# Nanobody design against an Achromobacter toxin-antitoxin repressor

A lone tryptophan sat on a strand beside a largely helical face of the target, the cytotoxic translational repressor of an Achromobacter toxin-antitoxin stability system. All structures and binding effects described here were computed, and none was measured.

Target sequence: MYVINWAKKAVRQLLKLPVSDQRRILGEVAKLEAFPAMHNIKALSQHQYGFRLRIGAYRVLFDVATAVRIIDVQEVKRRDDNTY

Starting nanobody (VHH): QVQLVESGGGLVQAGGSLRLSCAASGFTSSIAVVWWYRQAPGKEREWVAAIFLSGGVTWYADSVKGRFTISRDNAKNTVYLQMNSLKPEDTAVYYCNVLARVGPYDFPDYWGQGTQVTVSA

Modelled complex:
Amino acid sequence: MYVINWAKKAVRQLLKLPVSDQRRILGEVAKLEAFPAMHNIKALSQHQYGFRLRIGAYRVLFDVATAVRIIDVQEVKRRDDNTY
Amino acid sequence: QVQLVESGGGLVQAGGSLRLSCAASGFTSSIAVVWWYRQAPGKEREWVAAIFLSGGVTWYADSVKGRFTISRDNAKNTVYLQMNSLKPEDTAVYYCNVLARVGPYDFPDYWGQGTQVTVSA
């Protein structure tokens, strides 16, 4: 099981969202504890972050530290912000 | 049994200070986010301040930034809102809202009963 770590940037992005979206994103990100057994994950090539989790109109960008079993949640963005 | 109790409201003159508390009990798992909202008569609820308890990252509405400070007591399940330089437009019922993990992937929100803050000119 992976431990989920939230970067400060990602938390600031989360806190700007409506509470219902915060709740949905928190729940979906918690499922990354079972990484990589997920359907809505995509590995990213040629990107500063390793992976993307899609949640409705949002995406969560994260990195995986396999040796220590840590997932670093790096950003929470809307899909229409011209990134993956 | 989950309980949220707001306290610290009252009547204060403009320019004064109050400290609100949101005490949480009965949670069997971790609290993720605490919000303060307020609602004045005839107005919609508005967000005031928030804290993400892991790491202590905070957010403030522009209308209160620099005057209000949200903080936590690490030894208690208690979050505070320090309100300084109060203005009549800060008059409202203040609520705390808690997002807590109650199942592996379940983060429901909980609301307190509210505490009245009245700022006289």

Residues were numbered sequentially along each chain, without an antibody scheme. At the start, the binder's CDR2 covered that tryptophan, target Trp6, and part of the helix from Lys8 to Lys16. CDR1 lay against target Leu15, Val19 and Gln22, and CDR3 ran along the helix from Val19 to Glu33. Each design was made from, and compared with, the best one so far, called the parent.

Design 1. When Val33Pro, Pro108Asp and Asp109Gln were introduced into the parent, predicted binding declined sharply. In the parent, CDR1 Val33 rested on target Leu15, while in CDR3 Pro108 grazed target Arg23 and Asp109 formed a salt bridge with it. The variant could not be placed reliably, so the cause stayed unresolved.

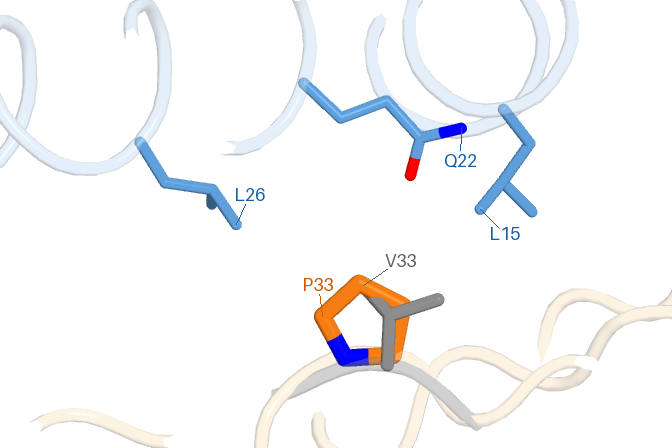
Val33Pro laid onto the parent's pose, with the old side chain gray, the new one orange, and target Leu15, Gln22 and Leu26 blue. In every panel, a dashed line is a polar contact in that particular model; a bond that most other predictions lack is treated as absent in the text.

Design 2. Trp59Asn was tried in CDR2, and modelled binding rose. The bulky indole had leaned on target Leu15 and Lys16, whereas the small amide hydrogen-bonded to the Leu15 backbone. Binder Val33 and Trp35 both reached target Leu26, although some packing on Leu15, Val19 and Gln22 was lost. The new bond, the reseating of CDR1 or both probably helped, and this design became the parent.

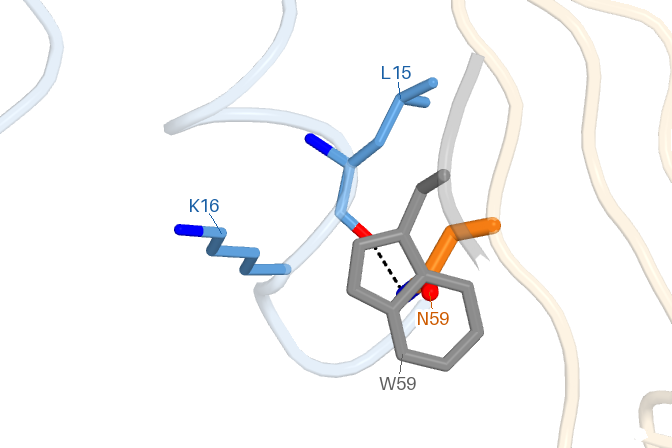
Trp59Asn beside target Leu15 and Lys16.

Design 3. Grafting Asn59Tyr onto the parent greatly loosened its predicted grip. The hydrogen bond to target Leu15 disappeared, and the nanobody took a different pose, with the tyrosine against target Ile4 and Trp6. The amide may have helped hold this parent in place.

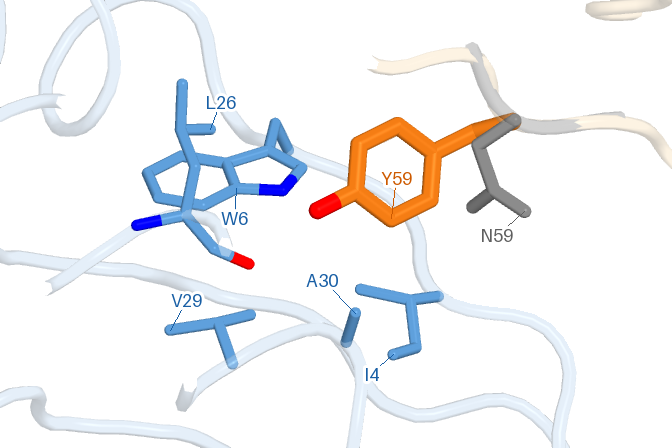
Asn59Tyr with the parent laid onto the new pose, near target Ile4, Trp6 and Leu26.

Design 4. The effect of Asn59Phe was a large fall in predicted affinity. A phenyl ring could not replace the amide's hydrogen bond to the backbone of target Leu15. No dependable pose emerged to explain more, and Asn59 stayed.

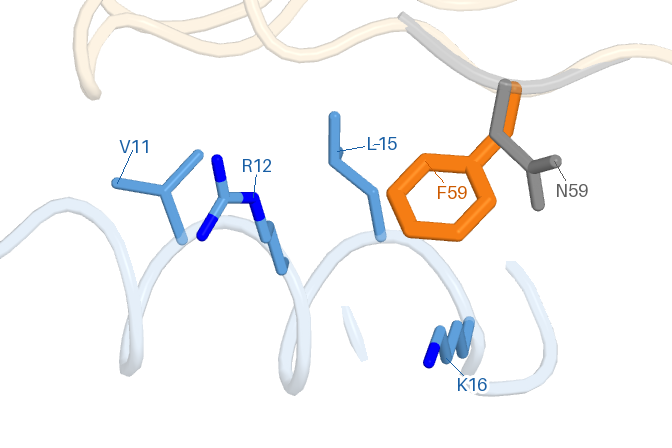
Asn59Phe laid onto the parent's pose, near target Val11, Arg12, Leu15 and Lys16.

Design 5. Introducing Trp35Tyr, Thr58Tyr and Asn97Gln lowered expected affinity steeply. In the parent, Trp35 covered target Val19, Arg23 and Leu26 and hydrogen-bonded to Gln22. CDR2 Thr58 brushed target Leu15, and CDR3 Asn97 hydrogen-bonded to target Arg23. With the variant's placement uncertain, no single change could be blamed.

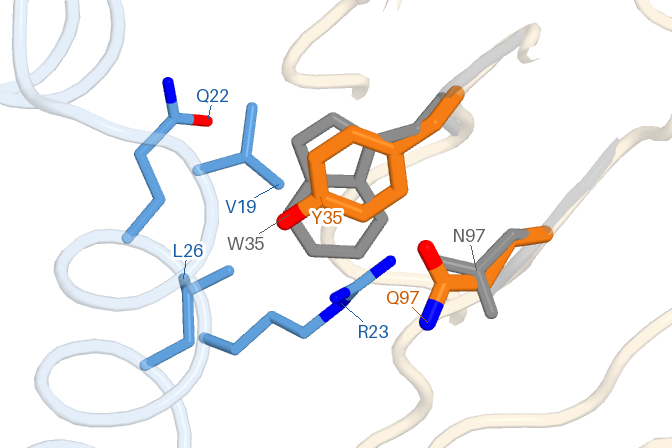
Trp35Tyr and Asn97Gln laid onto the parent's pose, near target Val19, Gln22, Arg23 and Leu26.

Design 6. When Asn59Trp, Ala100Pro and Pro108Asp entered the parent, computed binding declined heavily. Trp59 returned to target Leu15 and Lys16 at the cost of the backbone hydrogen bond, and CDR3 position 100 still made no lasting contact. Asp108 gained a salt bridge to target Arg23, but framework Tyr37 lost its hold on that arginine, and binder Leu99 left target Leu26. The added charge pair evidently could not offset the rest.

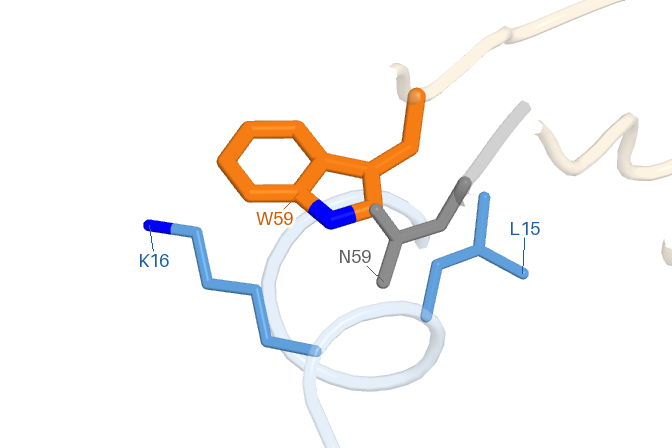
Asn59Trp beside target Leu15 and Lys16.

Design 7. Phe52Leu was tried alone, and modelled binding dropped far below the parent's. The CDR2 ring had covered a hydrophobic patch formed by target Trp6, Val11 and Leu14. Leucine is also nonpolar but lacks a broad, flat face, so it probably filled the patch poorly, though no reliable pose confirmed this.

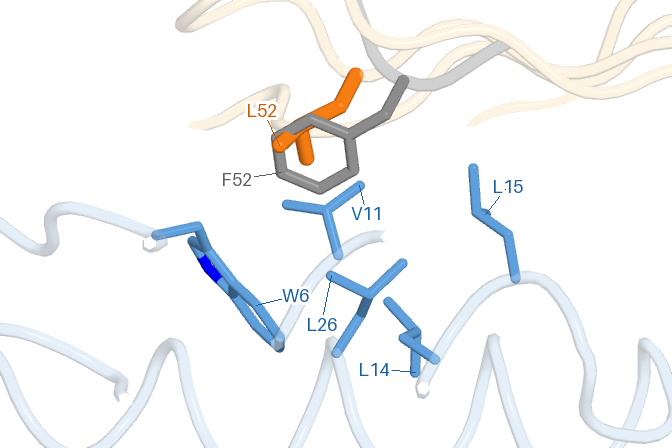
Phe52Leu among target Trp6, Val11, Leu14, Leu15 and Leu26.

Design 8. Grafting Gly55Ile, Phe107Trp and Asp109Gln onto the parent improved its predicted grip. Where glycine had made no steady contact, CDR2 Ile55 set a branched hydrocarbon against target Lys8 and Val11. In CDR3, Trp107 kept the old ring's contacts with target Gly27 and Ala30, and Gln109 replaced the salt bridge to target Arg23 with a hydrogen bond and packing. The added nonpolar surface at 55 was a plausible contributor but was not tested alone. All three changes were carried forward.

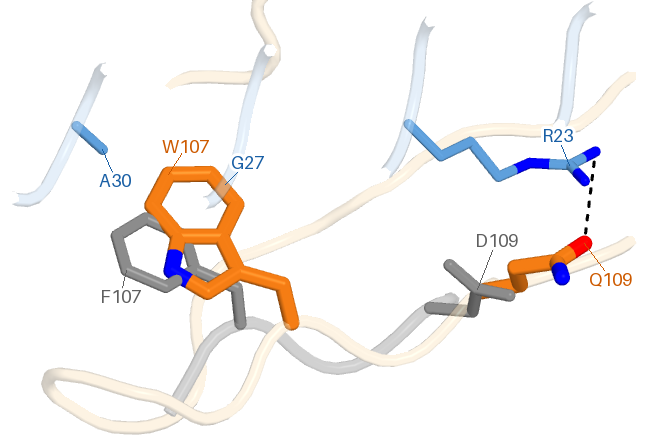
Phe107Trp and Asp109Gln beside target Arg23, Gly27 and Ala30.

Design 9. Together, Val33Ile, Trp35Tyr and Trp107Phe raised predicted affinity. Ile33 brought one more carbon to the same partners, target Leu15 and Leu26. The smaller Tyr35 gave up target Arg23 and Leu26 but kept Val19 and a hydrogen bond to Gln22. Phe107 still lay over target Gly27 and Ala30, and added contact with Leu26 and a hydrogen bond from its own backbone to Arg23. Binder Asn97 and Gln109 lost their hydrogen bonds to that arginine, so a better fit around target Leu26 may have outweighed them. This design became the parent.

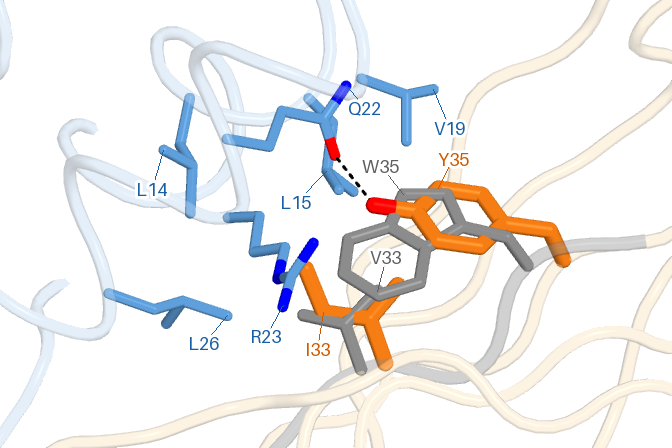
Trp35Tyr and Val33Ile near target Leu15, Val19, Gln22 and Leu26.

Design 10. Introducing Arg101Tyr, Tyr105Leu and Phe107Tyr into CDR3 lowered expected affinity. Position 101 lost its salt bridge with target Glu33, Leu105 fell away from target Ala30 and Lys31, and Tyr107 only skimmed target Arg23. The loop appeared to have released the helix at all three points.

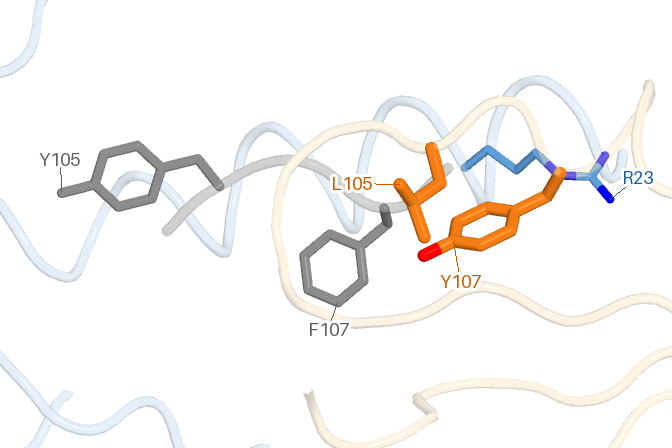
Phe107Tyr and Tyr105Leu with the parent laid onto the new pose, near target Arg23.

Design 11. When Phe52Leu, Tyr105Leu and Pro108Asp were introduced, predicted binding declined sharply. Phe52 had reached target Trp6, Val11, Leu14 and Leu26, and leucine kept only Val11. Leu105 preserved the contacts with target Ala30 and Lys31, and position 108 remained marginal. Read alongside design 7, this pointed to the missing ring at 52.

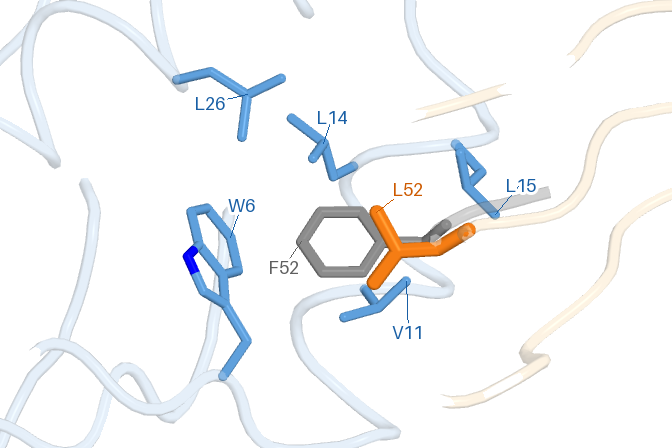
Phe52Leu with target Trp6, Val11, Leu14, Leu15 and Leu26.

Design 12. Arg101Gly, Tyr105Trp and Phe107Leu were tried, and modelled binding dropped. Glycine offered no charge to pair with target Glu33, the larger Trp105 merely grazed target Lys31, and Leu107 kept target Leu26 and Gly27 but lost Arg23 and Ala30. Any of these losses could have contributed.

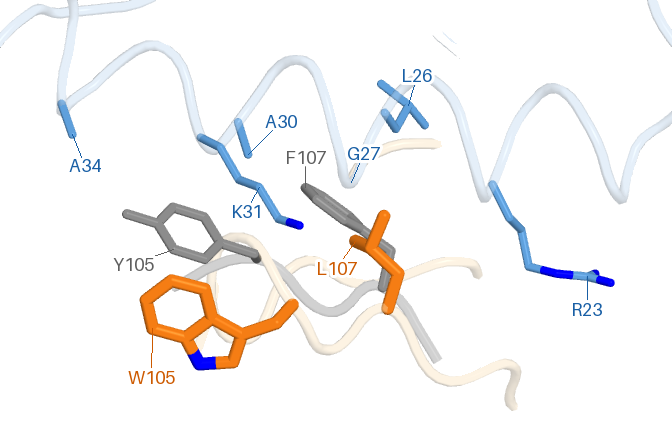
Phe107Leu and Tyr105Trp near target Arg23, Leu26, Gly27, Ala30 and Lys31.

Design 13. Grafting Thr58Ser, Asn59Tyr and Pro108Ser onto the parent left its predicted grip about the same. Both serines stayed at the fringe, while Tyr59 exchanged the backbone hydrogen bond for packing across target Leu15 and Lys16. The same tyrosine had been very costly in design 3, so its effect seemed to depend on the surrounding sequence. The parent was kept.

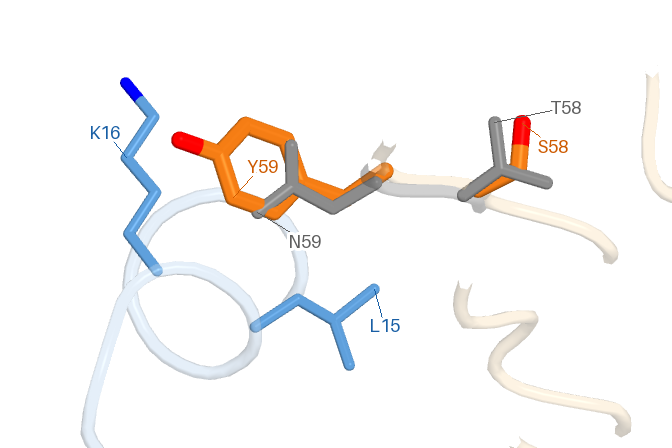
Asn59Tyr and Thr58Ser beside target Leu15 and Lys16.

Design 14. Thr58Pro kept predicted affinity essentially unchanged and was not adopted. Both side chains scarcely met target Leu15, which suggested a minor role for this position. Neighbouring binder Val57 lost contact with target Arg12 at no evident cost.

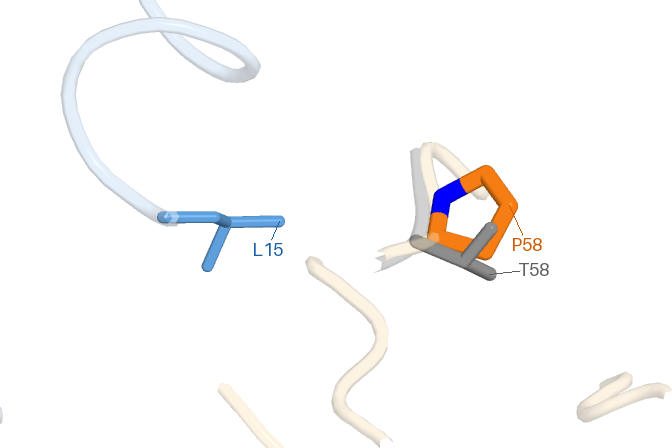
Thr58Pro beside target Leu15.

Design 15. Introducing Leu99Ala, Tyr105Phe and Pro108Arg roughly maintained expected affinity. Ala99 still met target Arg23, Arg108 hardly did, and Phe105 covered target Ala30 and Lys31 without a hydroxyl. Binder Phe107 lost its backbone hydrogen bond and its contact with target Ala30, so neither seemed essential. The parent stayed.

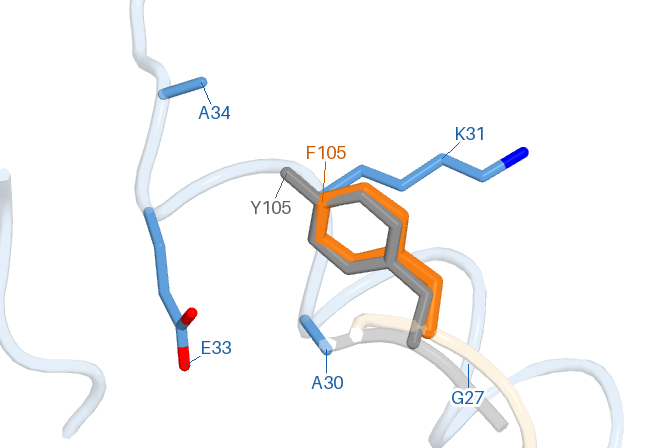
Tyr105Phe near target Gly27, Ala30, Lys31, Glu33 and Ala34.

Design 16. When Phe52Met, Phe107His and Pro108Tyr entered the parent, computed binding declined. Flexible Met52 held target Trp6 and Val11 but not Leu14 or Leu26. The more polar His107 kept target Leu26 and the bond to Arg23 while losing Gly27 and Ala30, and Tyr108 stayed peripheral. Thinner packing at one or both phenylalanine sites was the likely cause.

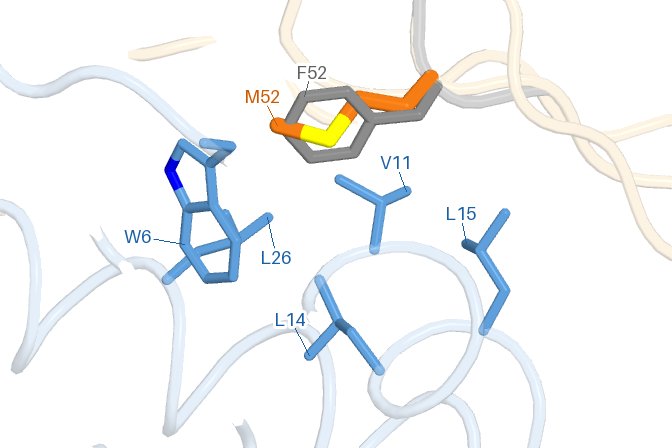
Phe52Met among target Trp6, Val11, Leu14, Leu15 and Leu26.

Design 17. Phe107Asn was tried alone, and modelled binding fell. The ring had spanned target Leu26, Gly27 and Ala30, whereas asparagine only brushed Gly27. Glycine and alanine leave a shallow nonpolar spot on a helix, which probably suited a flat ring better than a short amide. New contacts elsewhere, including a hydrogen bond from binder Gln109 to target Arg23, did not compensate.

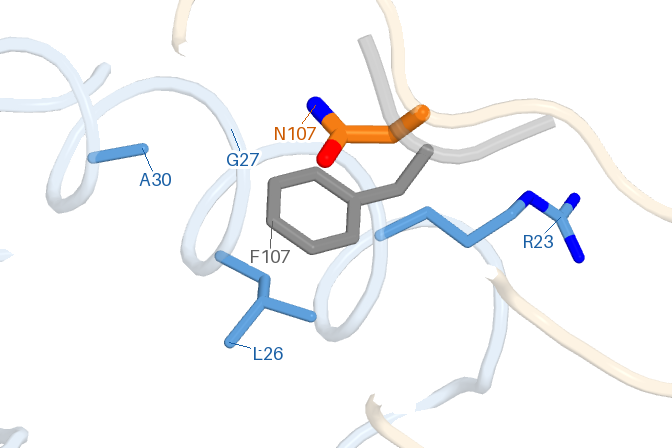
Phe107Asn beside target Arg23, Leu26, Gly27 and Ala30.

Design 18. Grafting Phe52Thr, Ile55Val and Tyr105Trp onto the parent greatly loosened its predicted grip. Thr52 touched target Val11 and Leu15 but no longer Trp6, Leu14 or Leu26, and the shorter Val55 lost target Lys8. Trp105 retained target Ala30 and Lys31, making the two smaller CDR2 side chains the likelier cause.

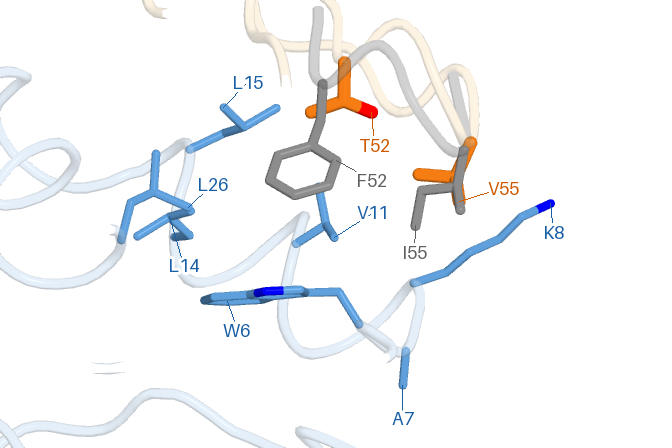
Phe52Thr and Ile55Val near target Trp6, Lys8, Val11, Leu14 and Leu15.

Design 19. The combination of Thr58Phe, Leu99Tyr and Arg101Asn lowered predicted affinity steeply. Phe58 remained marginal and Tyr99 still lay against target Arg23, but short, neutral Asn101 could not keep the salt bridge to target Glu33. CDR1 also lost packing on target Leu15 and Gln22, perhaps because the added bulk shifted the binder. These effects could not be separated.

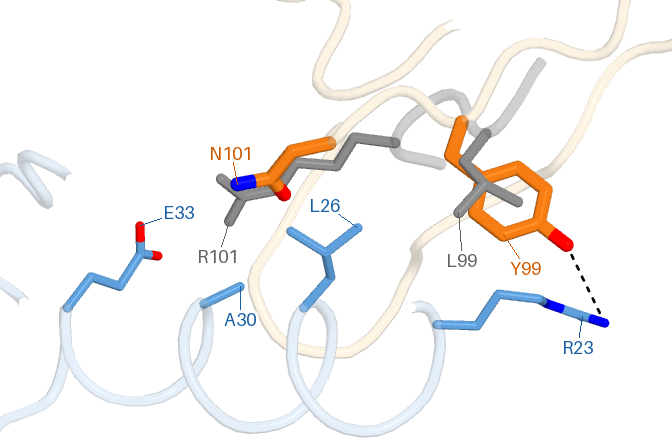
Leu99Tyr and Arg101Asn near target Arg23, Leu26, Ala30 and Glu33.

Design 9 was the best overall, with a confidently modelled interface and far better predicted binding than the start. It carried Val33Ile, Trp35Tyr, Gly55Ile, Trp59Asn and Asp109Gln.

Final sequence: QVQLVESGGGLVQAGGSLRLSCAASGFTSSIAIVYWYRQAPGKEREWVAAIFLSIGVTNYADSVKGRFTISRDNAKNTVYLQMNSLKPEDTAVYYCNVLARVGPYDFPQYWGQGTQVTVSA

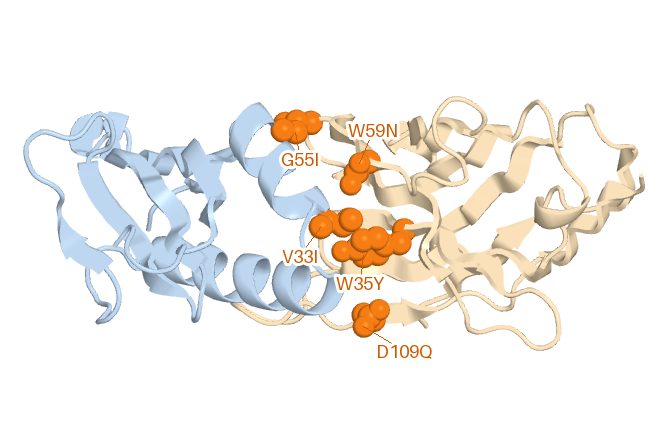
The whole final complex, with the target pale blue, the binder pale orange and the side chains that differ from the start as orange spheres.

The predictions favored a binder built around two phenylalanines, Phe52 on target Trp6, Val11, Leu14 and Leu26, and Phe107 over target Leu26, Gly27 and Ala30. Single changes supported both. They also favored Asn59, whose amide bonded to the backbone of target Leu15, although tyrosine was tolerated there in one later combination.

Combined changes gave less direct support to branched hydrophobic residues at binder positions 33 and 55, a tyrosine at 35 bonded to target Gln22, and an arginine at 101 paired with target Glu33. Either tyrosine or phenylalanine served at 105, positions 58 and 108 accepted some variation, and no salt bridge to target Arg23 was required. The changes to avoid were a nonaromatic residue at 52, a small or polar one at 107, and loss of the positive charge at 101, since every design containing one was predicted to bind less well.